Nanobody design against a Bacteroidota repeat protein

The target is a bacterial repeat domain-containing protein from Bacteroidota.

Target sequence: MADTYRIGKDGVKVTFPSSGYTYREGKDGRVVAFPSSGYTYREGKNGRVVAFPSSGYTYREGKDGKVVAFPSSGYTYREGKDGRVIAFPSSGHTYREGKDGRVVAFPSSGYTYREGKDGRVVAFPSSGYTYKENKSGRIVAKKL

Starting nanobody, numbered sequentially along the chain: EVQLVESGGGLVQAGGSLRLSCVASGITIFLNNMAWYRQPPGNERDWVATIFFDKITYADSVKGRFTVSRDNAKNTLYLQMNSLEPEDTATYYCWDQDNNIWGQGTLVTVSS

All structures and outcomes here are computed predictions, and none has been tested experimentally.

Round 1. F30R replaces a CDR1 phenylalanine that rests against target P71. No appreciable change in affinity is expected, and the starting design remains the baseline. The arginine gives up the proline contact and hydrogen-bonds to target Y57, perhaps trading one modest interaction for another.

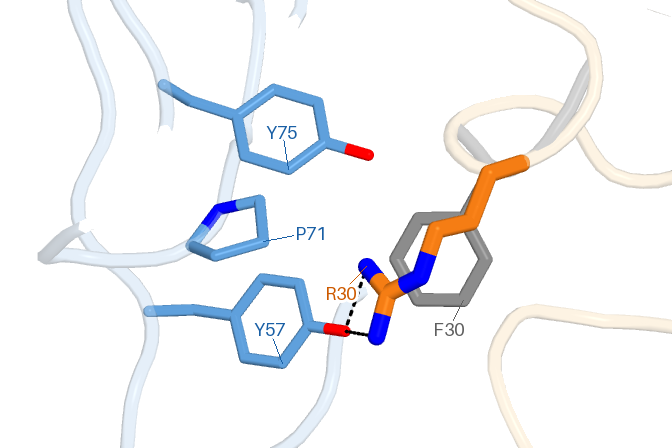
F30R beside target Y57, P71 and Y75, with the old side chain in gray, the new one in orange and target residues in blue. Only one of the repeated predictions is pictured each time, with dashes for its possible hydrogen bonds; some don't hold up in repeat predictions, and the text doesn't count them.

Round 2. G26K/T28N changes two CDR1 residues: G26 grazes target I86, R102 and V104, and T28 hydrogen-bonds to the backbone of target A87. The pair is expected to reduce affinity sharply and is dropped. The nanobody has no reliable modelled position. A lysine near target R102 could be repelled, but the two replacements cannot be judged separately.

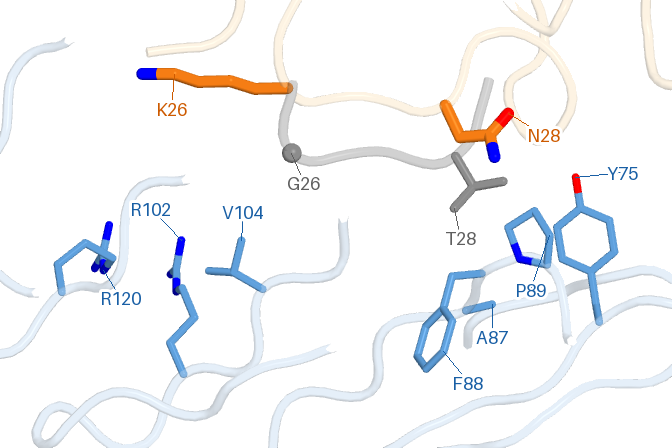
G26K/T28N with nearby target residues, including A87, R102 and V104.

Round 3. F30L/F53L puts leucine in place of two rings, one in CDR1 against target P71 and one in CDR2 among target Y39, F52, P53 and Y57. Affinity is expected to fall, so the baseline stands. Binder L30 touches target Y75 instead, while L53 keeps its neighbours except target F52. The binder's own F52 loses its contact with target F34 and its backbone hydrogen bond to Y39. Looser CDR2 packing may be responsible, though this round isolates neither replacement.

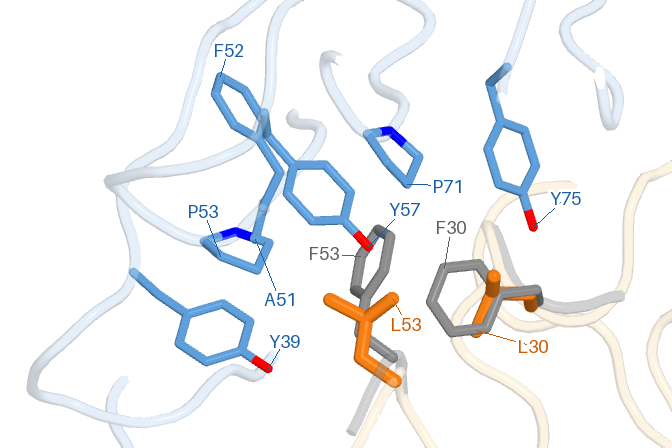
F30L/F53L among target Y39, F52, P53, Y57, P71 and Y75.

Round 4. T50W enlarges a CDR2 residue that only brushes target P17 and Y21. It is expected to reduce affinity and is not kept. The tryptophan reaches target F16, P17 and A33, but binder N33 loses its hydrogen bond to the A33 backbone, and framework contacts with target V122 and Y129 disappear. The bulky ring may shift the whole nanobody to make room for itself.

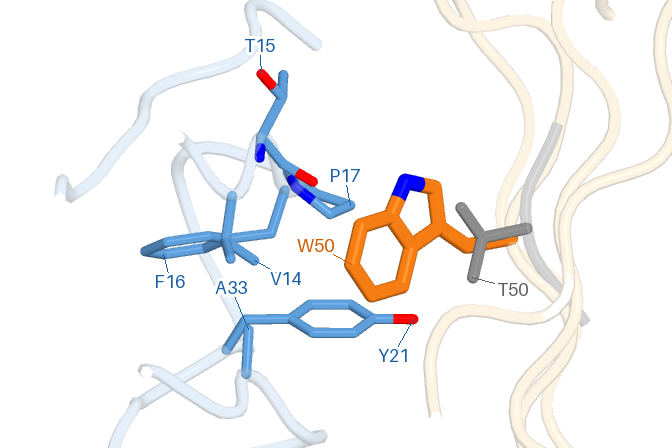
T50W near target F16, P17, Y21 and A33.

Round 5. G26D puts an acid at the CDR1 glycine that lies lightly against target I86, R102 and V104. Predicted affinity stays about level, and the baseline is unchanged. The aspartate forms salt bridges with target R84 and R102 and a backbone hydrogen bond to R84. Meanwhile, binder Q3 leaves target V122, and binder Q97 loses its hydrogen bond to the target A33 backbone. The charge suits this basic patch, but those losses and the cost of replacing a flexible glycine may cancel the benefit.

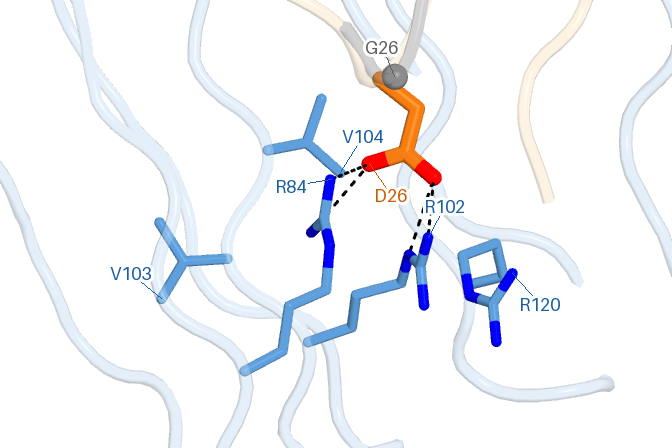
G26D near target R84, R102, V104 and R120.

Round 6. T28Y/Y58Q replaces the CDR1 threonine bonded to the target A87 backbone and a CDR2 tyrosine that scarcely reaches target M1. Together they are expected to reduce affinity, and neither is retained. Binder Y28 lies against target F88, P89, H93 and A105 and hydrogen-bonds to the F106 backbone, while Q58 has no lasting contact. The framework loses interactions with target Y129, A141 and K143. The large new ring may displace it, or the loss of binder Y58 may matter.

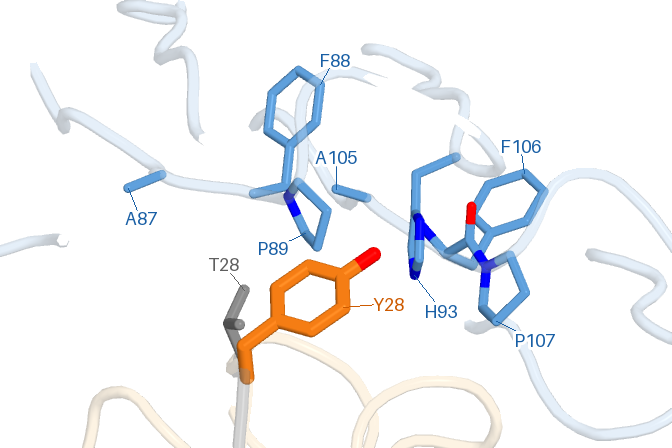
T28Y beside target A87, F88, P89, H93, A105 and F106.

Round 7. G26I tries a branched hydrocarbon at the glycine near target I86, R102 and V104. A large drop in affinity is expected, and glycine stays. The isoleucine touches target V104, but binder S25 loses its hydrogen bond to the target A123 backbone, and binder Q3 separates from target V122 and F124. It probably disturbs the neighbouring framework without offering the charge pairing that compensates for aspartate.

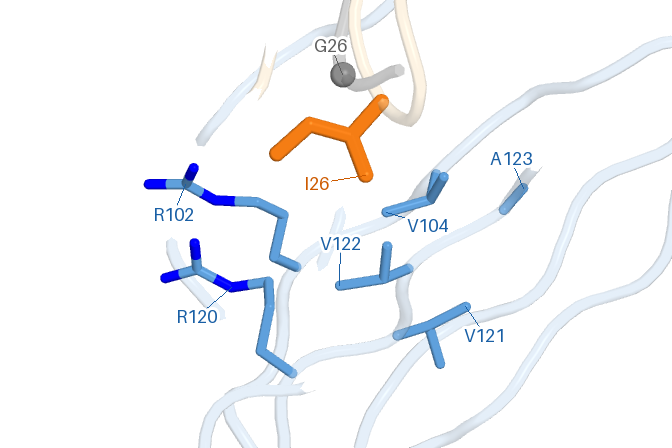
G26I near target R102, V104, V122 and A123.

Round 8. F30Y/N33D adds a hydroxyl to the ring on target P71 and makes an acid of the CDR1 asparagine that hydrogen-bonds to the target A33 backbone. This combination is expected to reduce affinity greatly and is set aside. No dependable binding arrangement emerges. Aspartate lacks asparagine's side-chain hydrogen-bond donor, which could matter, but this round alone cannot assign the loss.

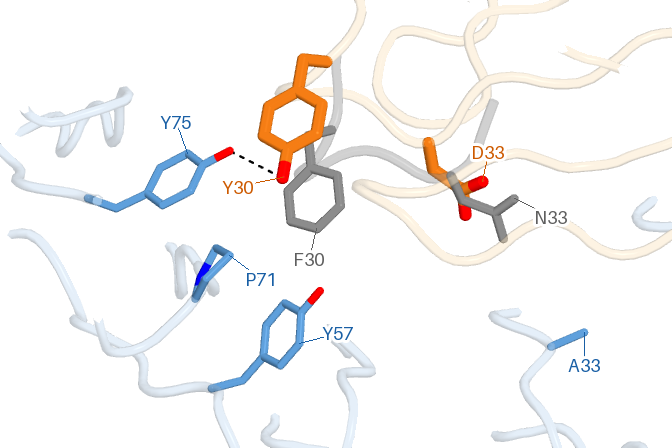
F30Y/N33D with target A33, Y57, P71 and Y75.

Round 9. F30R/Y58R introduces arginines at the CDR1 contact with target P71 and the marginal CDR2 contact with target M1. Expected affinity falls steeply, leaving the baseline in place. The complex is too uncertain to read contacts from. Since F30R alone is neutral, suspicion falls on Y58R or the combination. Extra positive charge may suit this arginine- and lysine-rich target poorly, or binder Y58 may support its own loop.

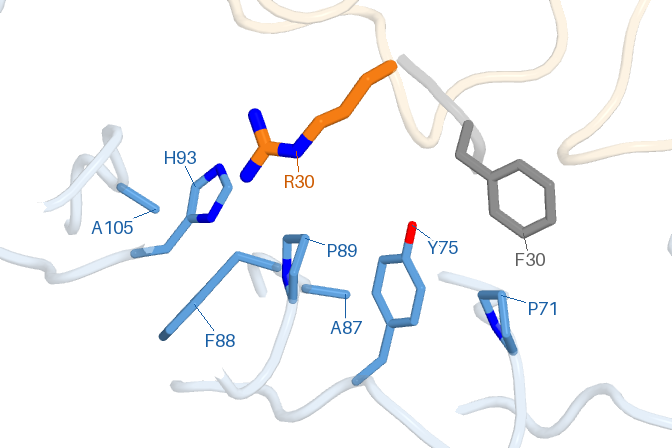
F30R with surrounding target residues, including P71, Y75 and F88.

Round 10. F30Y alone changes the ring that sits against target P71. It is expected to leave affinity essentially unchanged and is not adopted. The tyrosine exchanges that contact for packing and a hydrogen bond with target Y57. Its tolerance here suggests that N33D, alone or in combination, accounts for the loss in round 8.

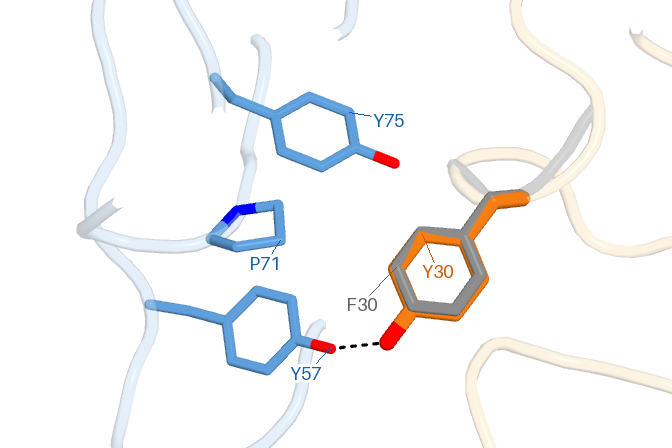
F30Y beside target Y57, P71 and Y75.

Round 11. F53N puts a small polar residue in place of the CDR2 ring nestled among target Y39, F52, P53 and Y57. The replacement is expected to reduce affinity severely and is discarded. The nanobody can no longer be placed with confidence. Asparagine probably cannot supply the broad nonpolar surface that this cluster of rings favors.

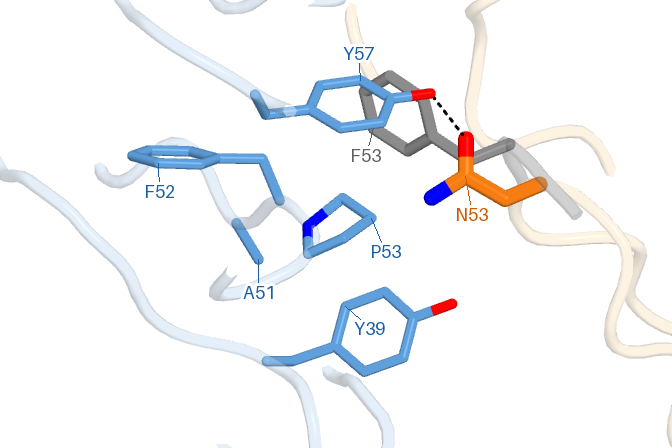
F53N among target Y39, A51, F52, P53 and Y57.

Round 12. L31Y enlarges the CDR1 leucine seated against target F70, Y75 and A87. Much lower affinity is expected, so the baseline holds. With no trustworthy arrangement to inspect, the cause is uncertain, but tyrosine may be too long and rigid for a hollow that accommodates leucine.

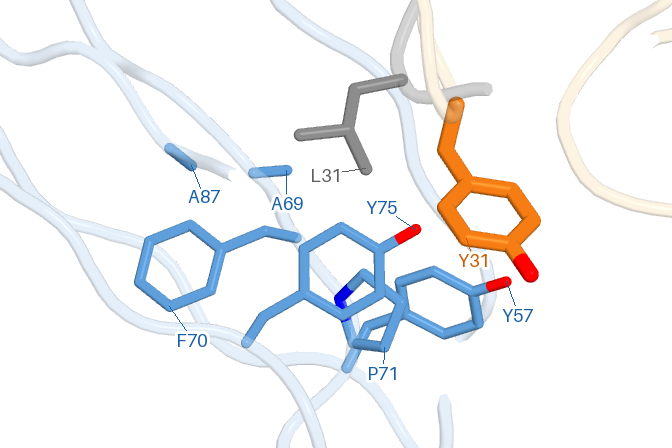
L31Y near target F70, Y75 and A87.

Round 13. F53L, now on its own, replaces the ring that contacts target Y39, F52, P53 and Y57. It is expected to reduce affinity, though less than asparagine does, and is not kept. Leucine again misses target F52, and binder N33 and Q97 lose their hydrogen bonds to the target A33 backbone. The order of phenylalanine, leucine and asparagine suggests that both nonpolar character and ring size matter. This replacement could by itself explain round 3.

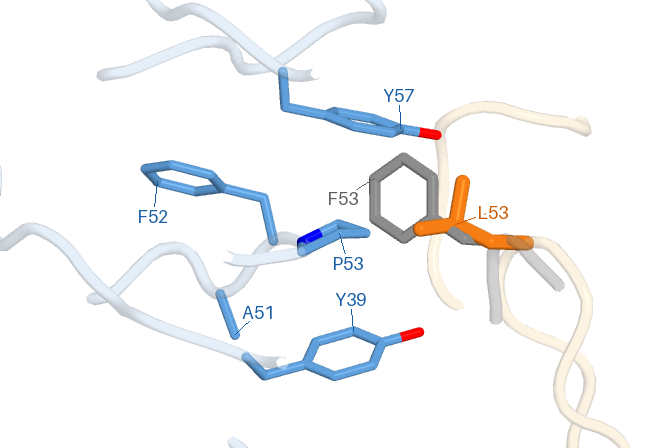
F53L among target Y39, A51, F52, P53 and Y57.

Round 14. F52L replaces the adjacent CDR2 ring, which touches target F34, P35, Y39 and A51 and makes a backbone hydrogen bond to Y39. This is expected to enhance affinity, and it becomes the baseline. Leucine keeps the F34 and Y39 contacts and the hydrogen bond. Binder F30 and W47 now reach target Y75 and T15 respectively, and binder T57 hydrogen-bonds to target Y21, although the bonds from binder N33 and Q97 to target A33 are lost. A smaller side chain may seat the loop better, but similar shifts accompany F53L, so the contacts do not fully explain the gain.

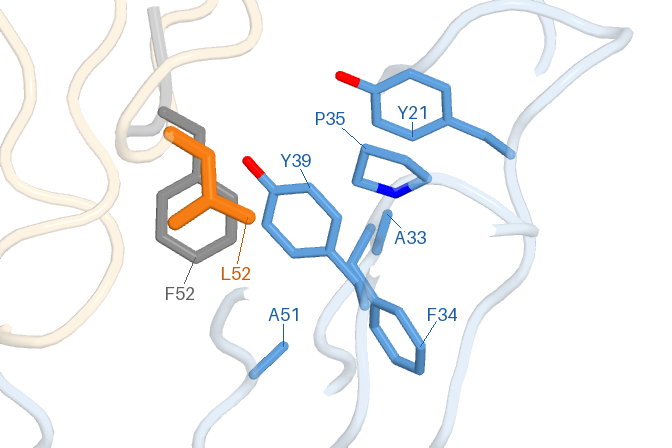
F52L near target F34, P35, Y39 and A51.

Round 15. T50N changes a CDR2 threonine that, in the new baseline, just skims target T15. Affinity is expected to rise again, and the baseline now carries T50N/F52L. The asparagine hydrogen-bonds to the target T15 backbone, while binder F30 leaves target Y75. The amide seems long enough to reach this target strand without the crowding suspected for tryptophan.

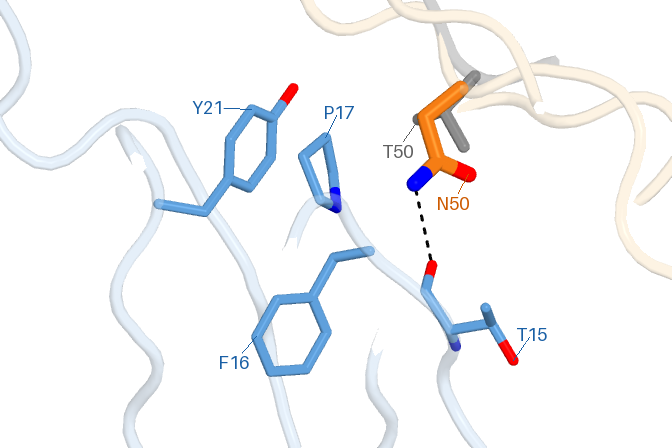
T50N beside target T15, F16, P17 and Y21.

Round 16. L31I/Q97D alters the CDR1 leucine against target F70, Y75 and A87 and a CDR3 glutamine now only faintly touching target V14 and R30. The two are expected to reduce affinity and are not carried forward. Isoleucine retains the leucine's contacts, and binder D97 gains a salt bridge and a backbone hydrogen bond with target R30. However, binder N50 loses its bond to target T15, which may outweigh the new charge pair.

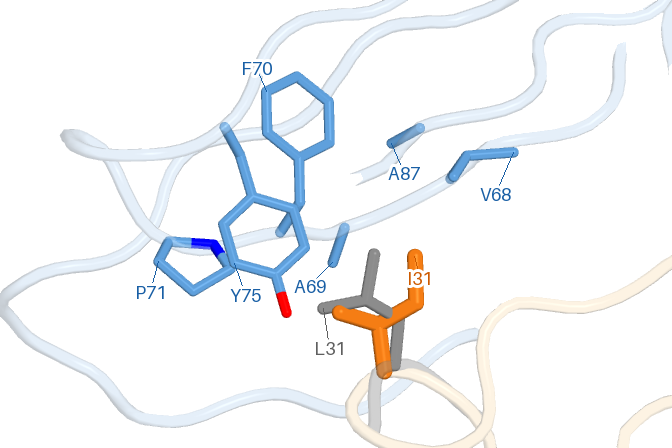
L31I near target F70, Y75 and A87.

Round 17. L31I is tried alone at the site formed by target F70, Y75 and A87. Expected affinity hardly moves, and the baseline keeps leucine. The contacts are the same, suggesting that the hollow accepts either compact aliphatic shape. This points to Q97D as the likely liability in round 16.

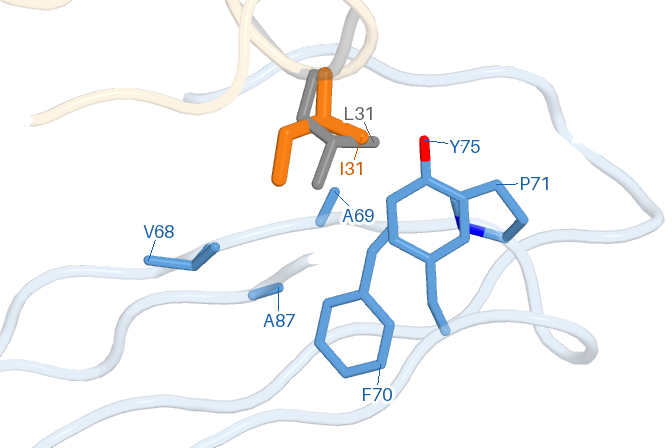
L31I alone beside target F70, Y75 and A87.

Round 18. T28I/L52I replaces the CDR1 threonine bonded to the target A87 backbone and the CDR2 leucine against target F34 and Y39. The pair is expected to enhance affinity and becomes the baseline. Binder I28 trades the hydrogen bond for contact with target F88 and A105. Binder I52 leaves target F34 for P35 and A51, keeping its packing and backbone bond with Y39, and framework Y37 gains a hydrogen bond to the target T15 backbone. Better nonpolar fit at either site could explain the gain, but neither replacement is tested alone.

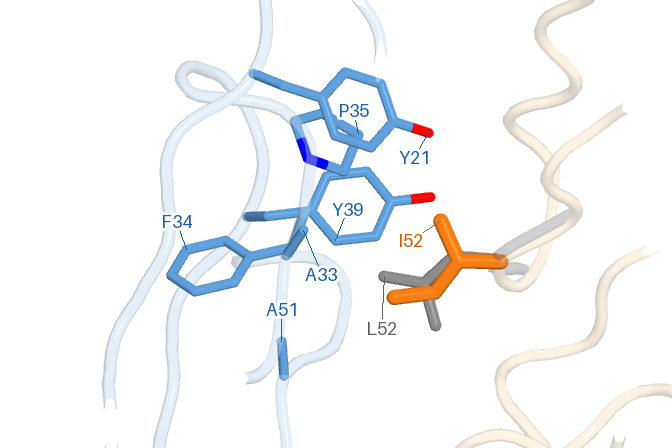
L52I near target F34, P35, Y39 and A51.

The best design carries T28I/T50N/F52I relative to the start. It has a confidently modelled interface and is expected to have much higher affinity than the starting nanobody.

Final sequence: EVQLVESGGGLVQAGGSLRLSCVASGIIIFLNNMAWYRQPPGNERDWVANIIFDKITYADSVKGRFTVSRDNAKNTLYLQMNSLEPEDTATYYCWDQDNNIWGQGTLVTVSS

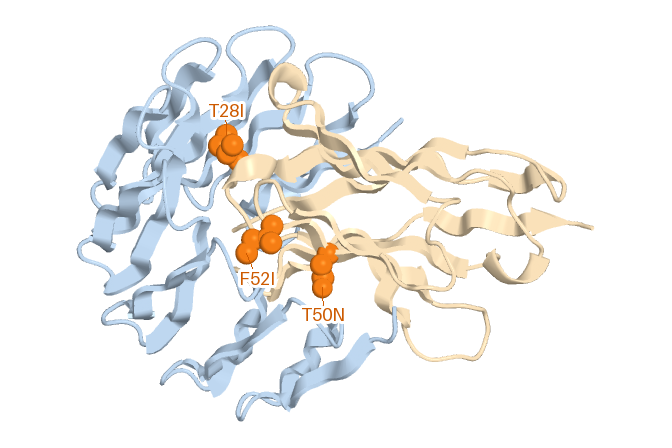
The whole final complex, with the target in pale blue, the nanobody in pale orange and side chains that differ from the start as orange spheres.

The predictions favor a binder that lies along the target's repeating strands, fitting nonpolar side chains among their rings and hydrogen-bonding to exposed backbone. Binder position 53 prefers phenylalanine against target F52, P53 and Y57. Position 52 does better with an aliphatic residue beside target Y39, and position 31 takes leucine or isoleucine against target F70, Y75 and A87. Asparagine suits position 50, where it reaches the target T15 backbone. Isoleucine at 28 fits against target F88 and A105, though its support comes only from a paired replacement. Position 30 tolerates arginine or tyrosine without a predicted gain.

The framework also carries much of the modelled interface. Binder Q3, V5, V23 and S25 gather around target F124, E1 pairs with target R84 and R102, and Y37 and W47 meet target T15. Replacements that loosen the contacts around F124 and Y129 tend to fare poorly.

The predictions argue against isoleucine at binder position 26, tyrosine at 31, tryptophan at 50, and leucine or asparagine at 53. G26K/T28N is also unfavorable, and paired replacements cast doubt on N33D, Q97D and changes to Y58. New salt bridges to the target's arginines bring no predicted benefit in the cases tried, where each comes with the loss of an existing hydrogen bond.